Student: The target is human phosphatidylinositol 3-kinase regulatory subunit beta, with this sequence: GPLGSMAGPEGFQYRALYPFRRERPEDLELLPGDVLVVSRAALQALGVAEGGERCPQSVGWMPGLNERTRQRGDFPGTYVEFLGPVALAR

The starting design is an 89-residue minibinder: MSEKDKKLFEEFIEALKELEEKALELRKKVDEIENPEEIIDEVQKLTREAKDIQKKIMKKVSDPEVKKEIIKYQNKFLKFELEFLKELQ

In silico complex, binder last:
């Protein structure tokens, strides 16, 4: 068949379940319902094995992008639920 | 485990216990506080304090196995904090 998908997902989406206010420059503000994107590379740098992206509560603090605000920062993985893989545009 | 890393780990655990005690005091005030968003803000300040303590200790600890234990305890605190937040929602 055609070479549609050449590599695994470049990133993963999560939905915020709880609000998280930005108090520090590195904090990523969350409102319930926000969609966050965390790259595969970021999870690999945290030592998360393949499949571990599905359990953000076991990862702890995660770096990501809030799609609503386009801001980057750190958020607690216990505040989110896993939505699925996503391709990162370049 | 070196005596330095053991002492640092024990100090970390004691600091987290103090934060847990502060969170439990906030829980006792839940029925008295009119604005639940104020309680959420206070609990999140404790979560940030725990992160700061973890970052500071991680810079001083040499043993990778002790670093793993620090991360485990931080995640236990995050889960404890989340259970408290669920009660406010």
């Amino acid at each position: 068949g055609p070479l549609g998908s050449m590599a695994g997902p470049e990133g993963f989406q999560y939905r915020a379940l709880y609000p998280f206010r930005r108090e520090r420059p590195e904090d990523l503000e969350l409102l319930p319902g926000d969609v966050l994107v965390v790259s595969r590379a970021a999870l690999q740098a945290l030592g998360v094995a393949e499949g571990g992206e599905r359990c953000p509560q076991s990862v702890g603090w995660m770096p990501g992008l809030n799609e609503r605000t386009r801001q980057r920062g750190d958020f607690p993985g216990t505040y989110v639920e896993f939505l699925g893989p996503v391709a990162l545009a370049r | 485990m070196s005596e330095k890393d053991k002492k640092l780990f024990e100090e970390f655990i004691e600091a987290l216990k103090e934060l847990e005690e502060k969170a439990l005091e906030l829980r006792k005030k839940v029925d008295e506080i009119e604005n639940p968003e104020e309680i959420i803000d206070e609990v999140q300040k404790l979560t940030r304090e725990a992160k700061d303590i973890q970052k500071k200790i991680m810079k001083k600890v040499s043993d990778p196995e002790v670093k793993k234990e620090i991360i485990k305890y931080q995640n236990k605190f995050l889960k404890f904090e989340l259970e408290f937040l669920k009660e406010l929602q």

Where do they meet?

Tutor: Every structure and binding effect here is computed, not measured. The target offers an aromatic surface, including Y18, F20, W61 and Y79, beside a charged loop carrying R21, E23, R24 and D27. The binder's second helix faces that loop and W61, while its third helix and tail run past target S58, Y79 and Y18. We compare each variant with the best design so far, the reference.

Student: Does the D52→L, K79→R variant show enhanced affinity over the starting design?

Tutor: No, predicted affinity is diminished, and the complex cannot be modelled with confidence. Binder D52 has a salt bridge to target R24 that leucine cannot make, whereas binder K79 only grazes the target. The lost bridge is a plausible cause, but the mutations come together.

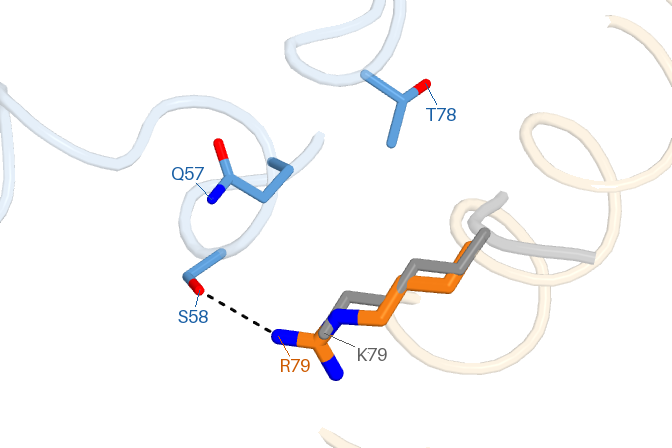
K79→R near target Q57, S58 and T78, with the old side chain gray, the new one orange and target residues blue. Each close-up shows one of several predicted models, with close polar atoms joined by dashes; the text follows the consensus of the predictions, so the two can differ.

Student: Summarise the binding consequence of R48→F with L78→A.

Tutor: Greatly reduced binding is predicted, with no reliable pose. Binder R48 lies against target F20, E23 and R24, hydrogen-bonds to the R21 backbone and pairs with D27. Phenylalanine cannot supply those polar links, and alanine shortens the side chain covering target G60. Either could matter.

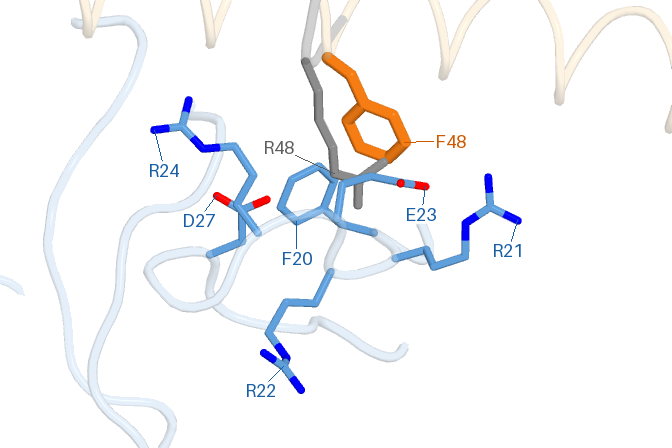
R48→F beside target F20, R21, R22, E23, R24 and D27.

Student: Does L85→V strengthen the binder's hold?

Tutor: No, predicted binding stays roughly where it was, so the starting design remains the reference. Leucine rests on target Y79, which the shorter valine hardly reaches. New contacts, binder L82 with target Y79 and binder K45 with target E23, may compensate.

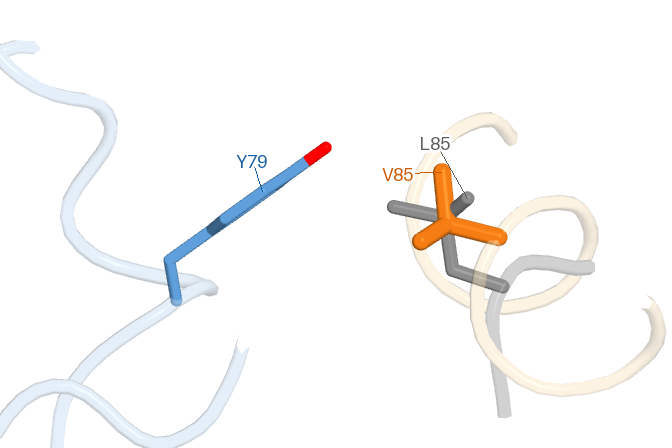
L85→V beside target Y79.

Student: If Q89→L were built, would it beat the reference?

Tutor: Most likely, yes, by a wide predicted margin. The binder's terminal glutamine touches target Y18; leucine reaches both Y18 and P19, and binder L82 gains contact with target Y79. A nonpolar side chain probably suits those tyrosine and proline rings better. This becomes the reference.

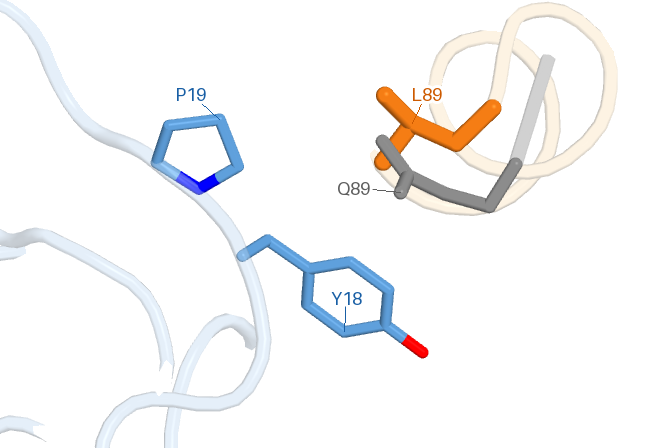
Q89→L beside target Y18 and P19.

Student: Does K51→L with I70→V enhance affinity?

Tutor: Yes, predicted affinity is enhanced, and both carry forward. In the second helix, leucine gives up lysine's salt bridge to target D74 but spreads from W61 onto G60 and P76. Binder R48 and D52 also gain contacts with W61, though hydrogen bonds to target Y79 and the S58 backbone go. Binder position 70 has no steady target contact, so better nonpolar packing at 51 is the likelier explanation, though it isn't isolated.

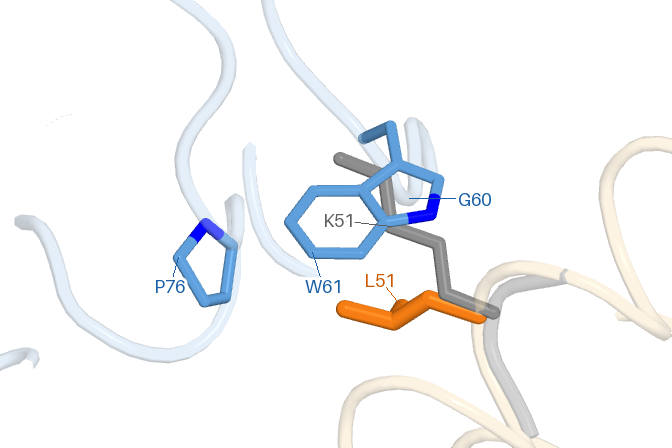
K51→L beside target G60, W61 and P76, with the old binder laid onto the new pose.

Student: What do T47→N and L78→I do to binding?

Tutor: They reduce it, in the prediction. Asparagine turns a glancing contact with target Y79 into a hydrogen bond, and isoleucine meets target T78 as leucine does. However, binder Q44, L51 and D52 lose contacts with target F20, G60 and W61, respectively. Those losses may outweigh the gains.

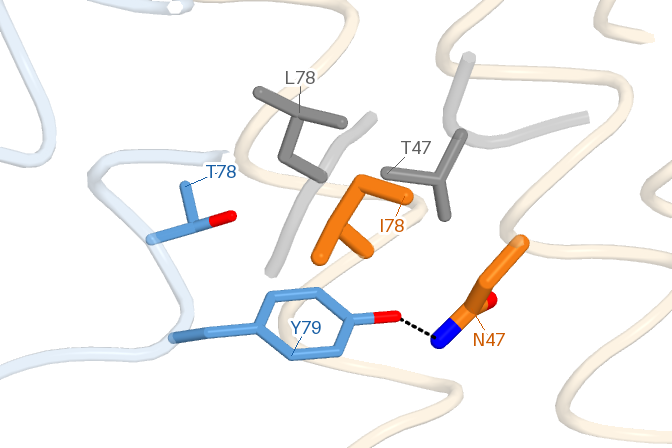
L78→I and T47→N beside target T78 and Y79.

Student: Does K72→Q with L85→V tighten the hold?

Tutor: No, modelled binding gets much weaker. Binder position 72 has no lasting target contact either way. L85 in this reference touches target Y18 as well as Y79, while valine only brushes Y79. Binder N75 also loses a hydrogen bond to target S58.

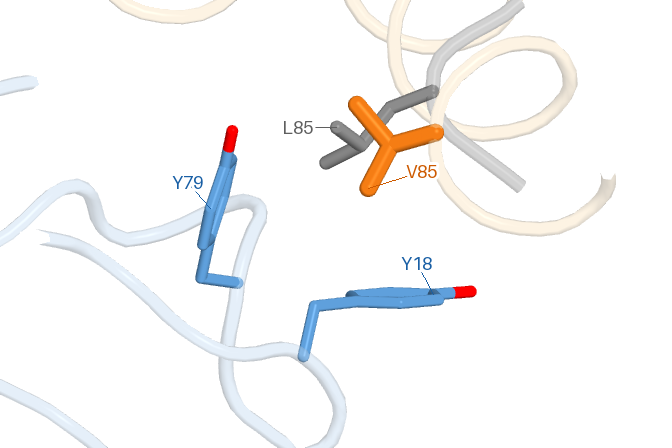
L85→V beside target Y18 and Y79.

Student: Would L85→V alone beat this reference?

Tutor: Probably not; it is predicted to fall far short. The same tyrosine contacts fade, so K72→Q isn't needed for a large loss. The mutation was neutral in the starting design, perhaps because leucine had less packing to lose there. Tolerance in one background need not transfer to another.

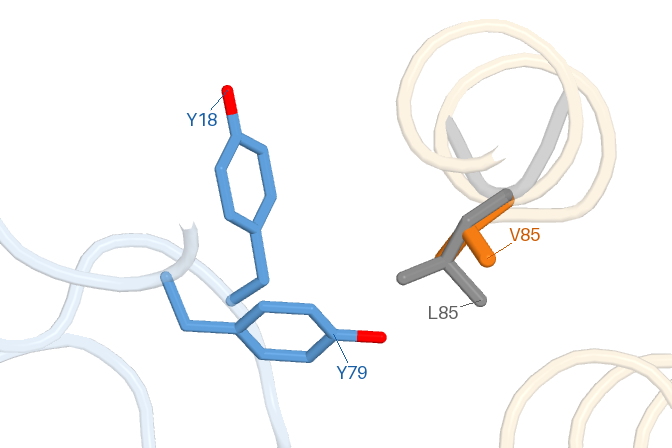
The single mutation L85→V near target Y18 and Y79.

Student: Does R48→D show enhanced affinity?

Tutor: No, computed affinity is sharply diminished, and the pose is uncertain. Here arginine forms salt bridges with target E23 and D27 and lies against F20 and W61. Aspartate is too short to replace that packing and probably repels both acids.

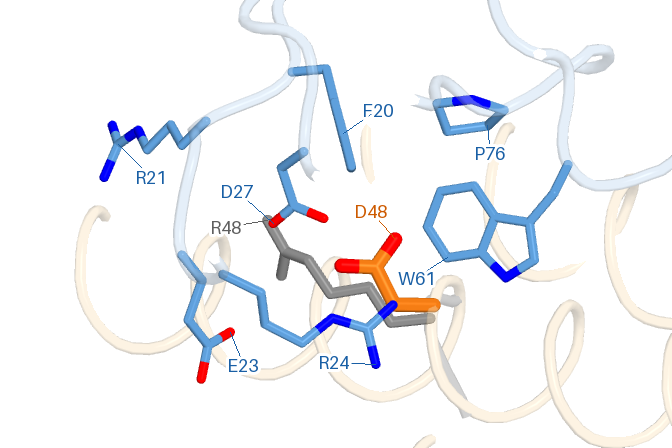
R48→D among target F20, R21, E23, R24, D27, W61 and P76, with the variant laid onto the earlier design's pose.

Student: Summarise the effect of D31→G with Q74→S.

Tutor: Enhanced binding is predicted, making this the reference. Neither position, in the binder's first and third helices, steadily touches the target before or after. Binder K55 gains contact with target W61 and binder N75 loses its bond to target S58, but the contacts don't really explain the gain.

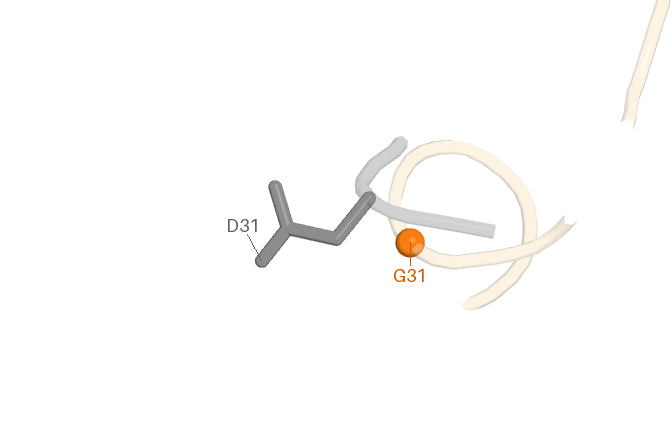
D31→G, with no target residue close enough to be drawn.

Student: Does L51→N with K55→R strengthen binding?

Tutor: No, it is predicted to get far weaker. Asparagine keeps target W61 and hydrogen-bonds to R24, but abandons G60 and P76. Arginine leaves W61 for salt bridges with target E26 and D74, close to the like-charged R24. The new polar links apparently don't repay the lost packing.

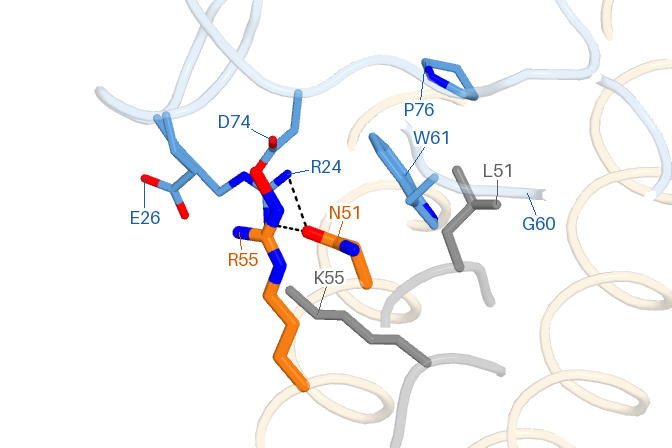
L51→N and K55→R among target R24, E26, G60, W61, D74 and P76.

Student: Would a variant with E14→K and L51→K outdo the reference?

Tutor: Probably not; its predicted binding falls short. Binder position 14 has no stable target contact. Lysine at 51 recovers the bridge to target D74 but loses G60 and P76, while binder R48, D52 and K55 lose their W61 contacts. This largely undoes the earlier rearrangement, supporting leucine's role.

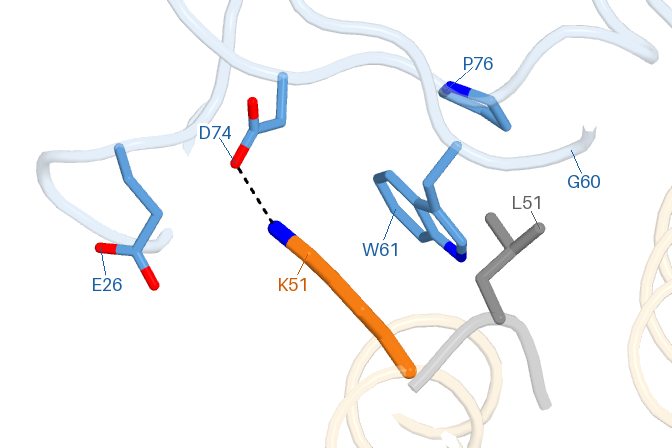
L51→K near target E26, G60, W61, D74 and P76.

Student: Does Q44→F improve affinity?

Tutor: No, modelled affinity is diminished. Binder Q44 hydrogen-bonds to the target backbone at P19 and R21. Phenylalanine leans against those residues but cannot make the bonds, and binder E37 and R48 lose their polar links to R21 too. This spot seems to need a hydrogen-bonding side chain.

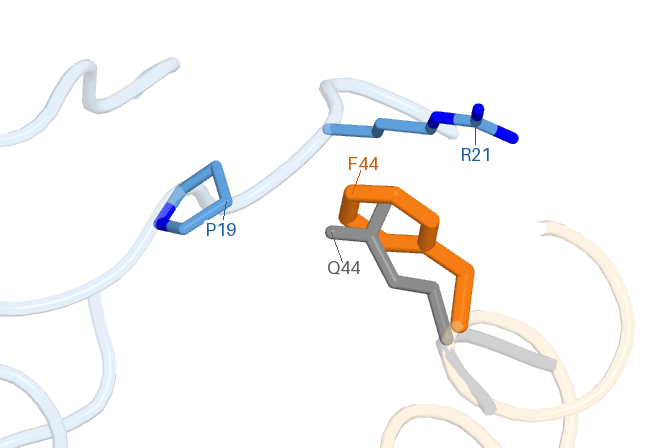
Q44→F beside target P19 and R21, with the old binder laid onto the new pose.

Student: What is the consequence of L51→K with L89→Q?

Tutor: A large predicted reduction in binding. Lysine again trades target G60 and P76 for D74. Glutamine gives up leucine's contact with target P19 and only skims Y18. Two separate nonpolar contacts are weakened, and both probably contribute.

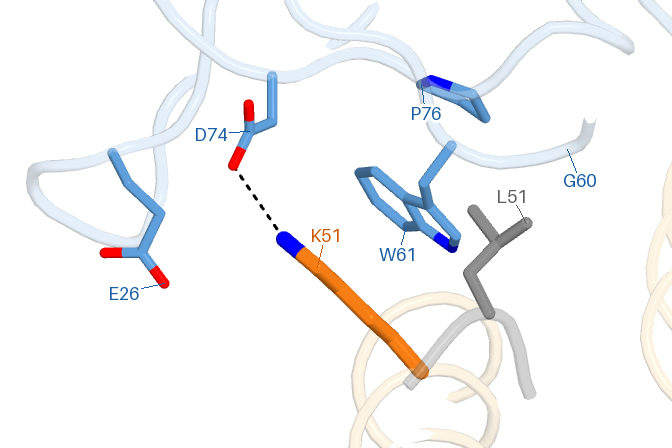
L51→K among target E26, G60, W61, D74 and P76.

Student: Does L51→T with L89→M give a firmer hold?

Tutor: No, computed binding gets much weaker, with no dependable pose to inspect. Threonine may be too short and polar for target G60, W61 and P76, and flexible methionine may fit target P19 less well. Their effects can't be separated.

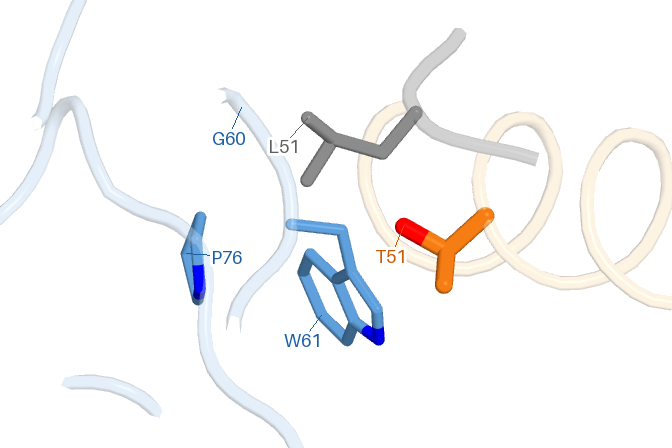
L51→T beside target G60, W61 and P76.

Student: If built, would D52→Q with K55→F beat the reference?

Tutor: Probably not; it is expected to bind less well. Glutamine loses aspartate's salt bridge to target R24 and hydrogen bond to W61. Phenylalanine only grazes target L46 and W61, whereas lysine rests against W61. A hydrophobic group presumably helps only where it fits.

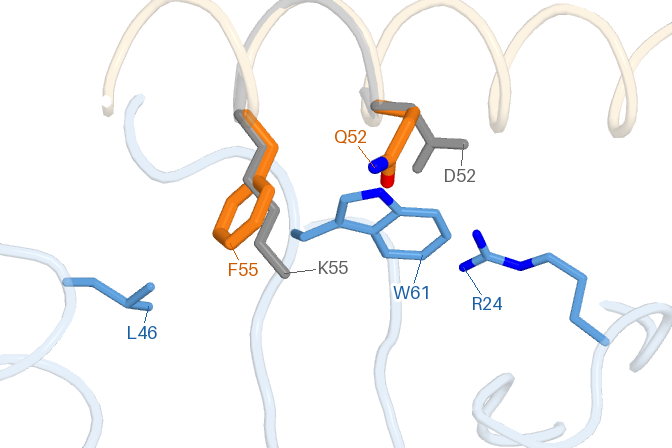
D52→Q and K55→F near target R24, L46 and W61.

Student: Does L51→K with L85→V enhance affinity?

Tutor: No, predicted affinity is greatly diminished. Lysine pairs with target D74 at the expense of G60 and P76, and valine draws back from target Y79. Both changes echo earlier packing losses.

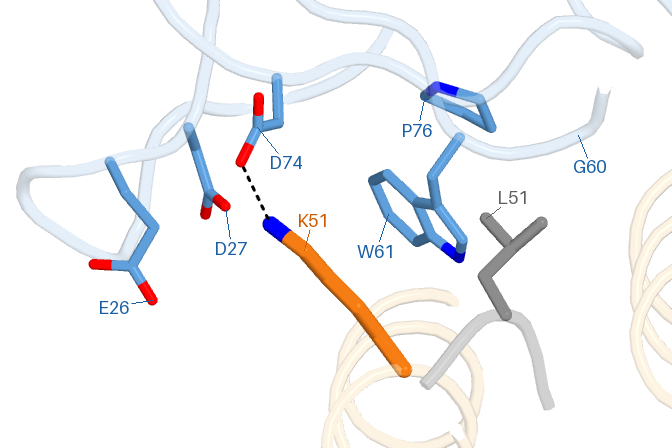
L51→K near target E26, D27, G60, W61, D74 and P76.

Student: Summarise what E37→K with D52→P does.

Tutor: Binding is strongly reduced in the model. Binder E37 forms a salt bridge with target R21; lysine puts a like charge there instead. Proline loses aspartate's bonds to target R24 and W61 and may distort the binder's second helix. Either could be costly.

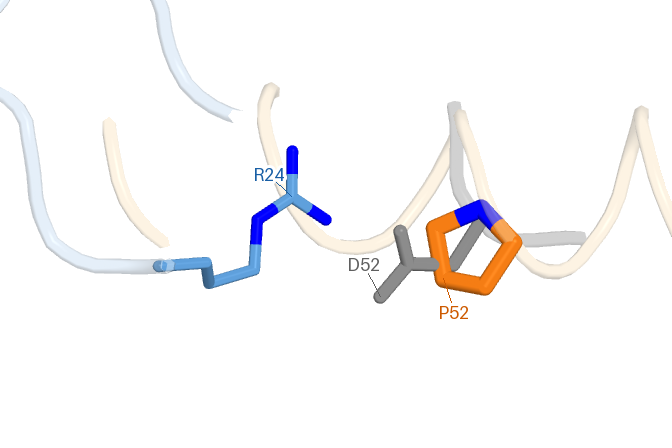
D52→P beside target R24, with the old binder laid onto the new pose.

Student: Does Q44→G with L51→F strengthen the hold?

Tutor: No, predicted binding gets far weaker. Glycine drops the hydrogen bonds to the target's P19 and R21 backbone and may loosen the helix. Phenylalanine keeps target G60, W61 and P76 and adds T78, though binder D52 loses its bond to W61. Glycine is the more obvious suspect, but phenylalanine's own effect is unresolved.

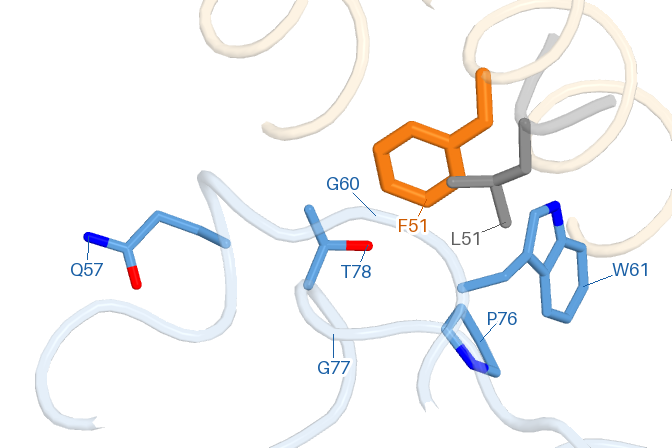
L51→F among target Q57, G60, W61, P76, G77 and T78.

Student: Which design is best overall?

Tutor: The one carrying D31→G, K51→L, I70→V, Q74→S and Q89→L. It has a confidently modelled interface and is predicted to bind far better than the starting design: MSEKDKKLFEEFIEALKELEEKALELRKKVGEIENPEEIIDEVQKLTREALDIQKKIMKKVSDPEVKKEVIKYSNKFLKFELEFLKELL

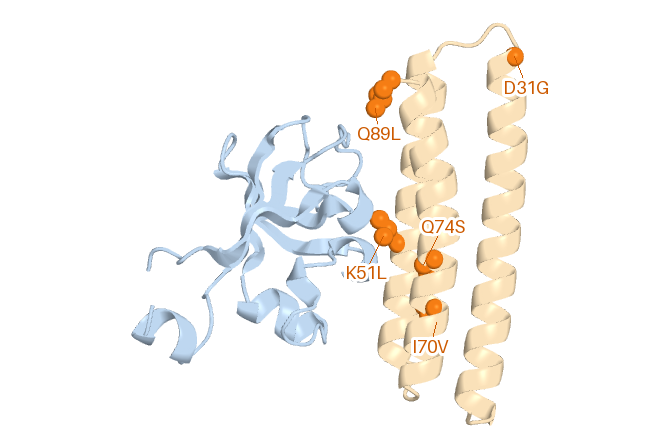
The whole final complex, with the target pale blue, the binder pale orange and side chains that differ from the start as orange spheres.

Student: So what does this target want from a binder?

Tutor: The predictions favor nonpolar packing beside a charge-matched polar network. For packing, they favor leucine at binder position 51 against target G60, W61 and P76, at 85 against Y79, and at 89 by Y18 and P19. For the network, they favor binder R48 reaching target D27, and Q44 bonding to the P19 and R21 backbone. They also support keeping binder acids at 37 and 52, facing target R21 and R24, though those change only in paired mutations.

Avoid reversing these charges, removing the hydrogen-bonding side chain at 44, shortening 85, or putting polar residues at 51 and 89. At 51, even a salt bridge appears a poor exchange for leucine's fit.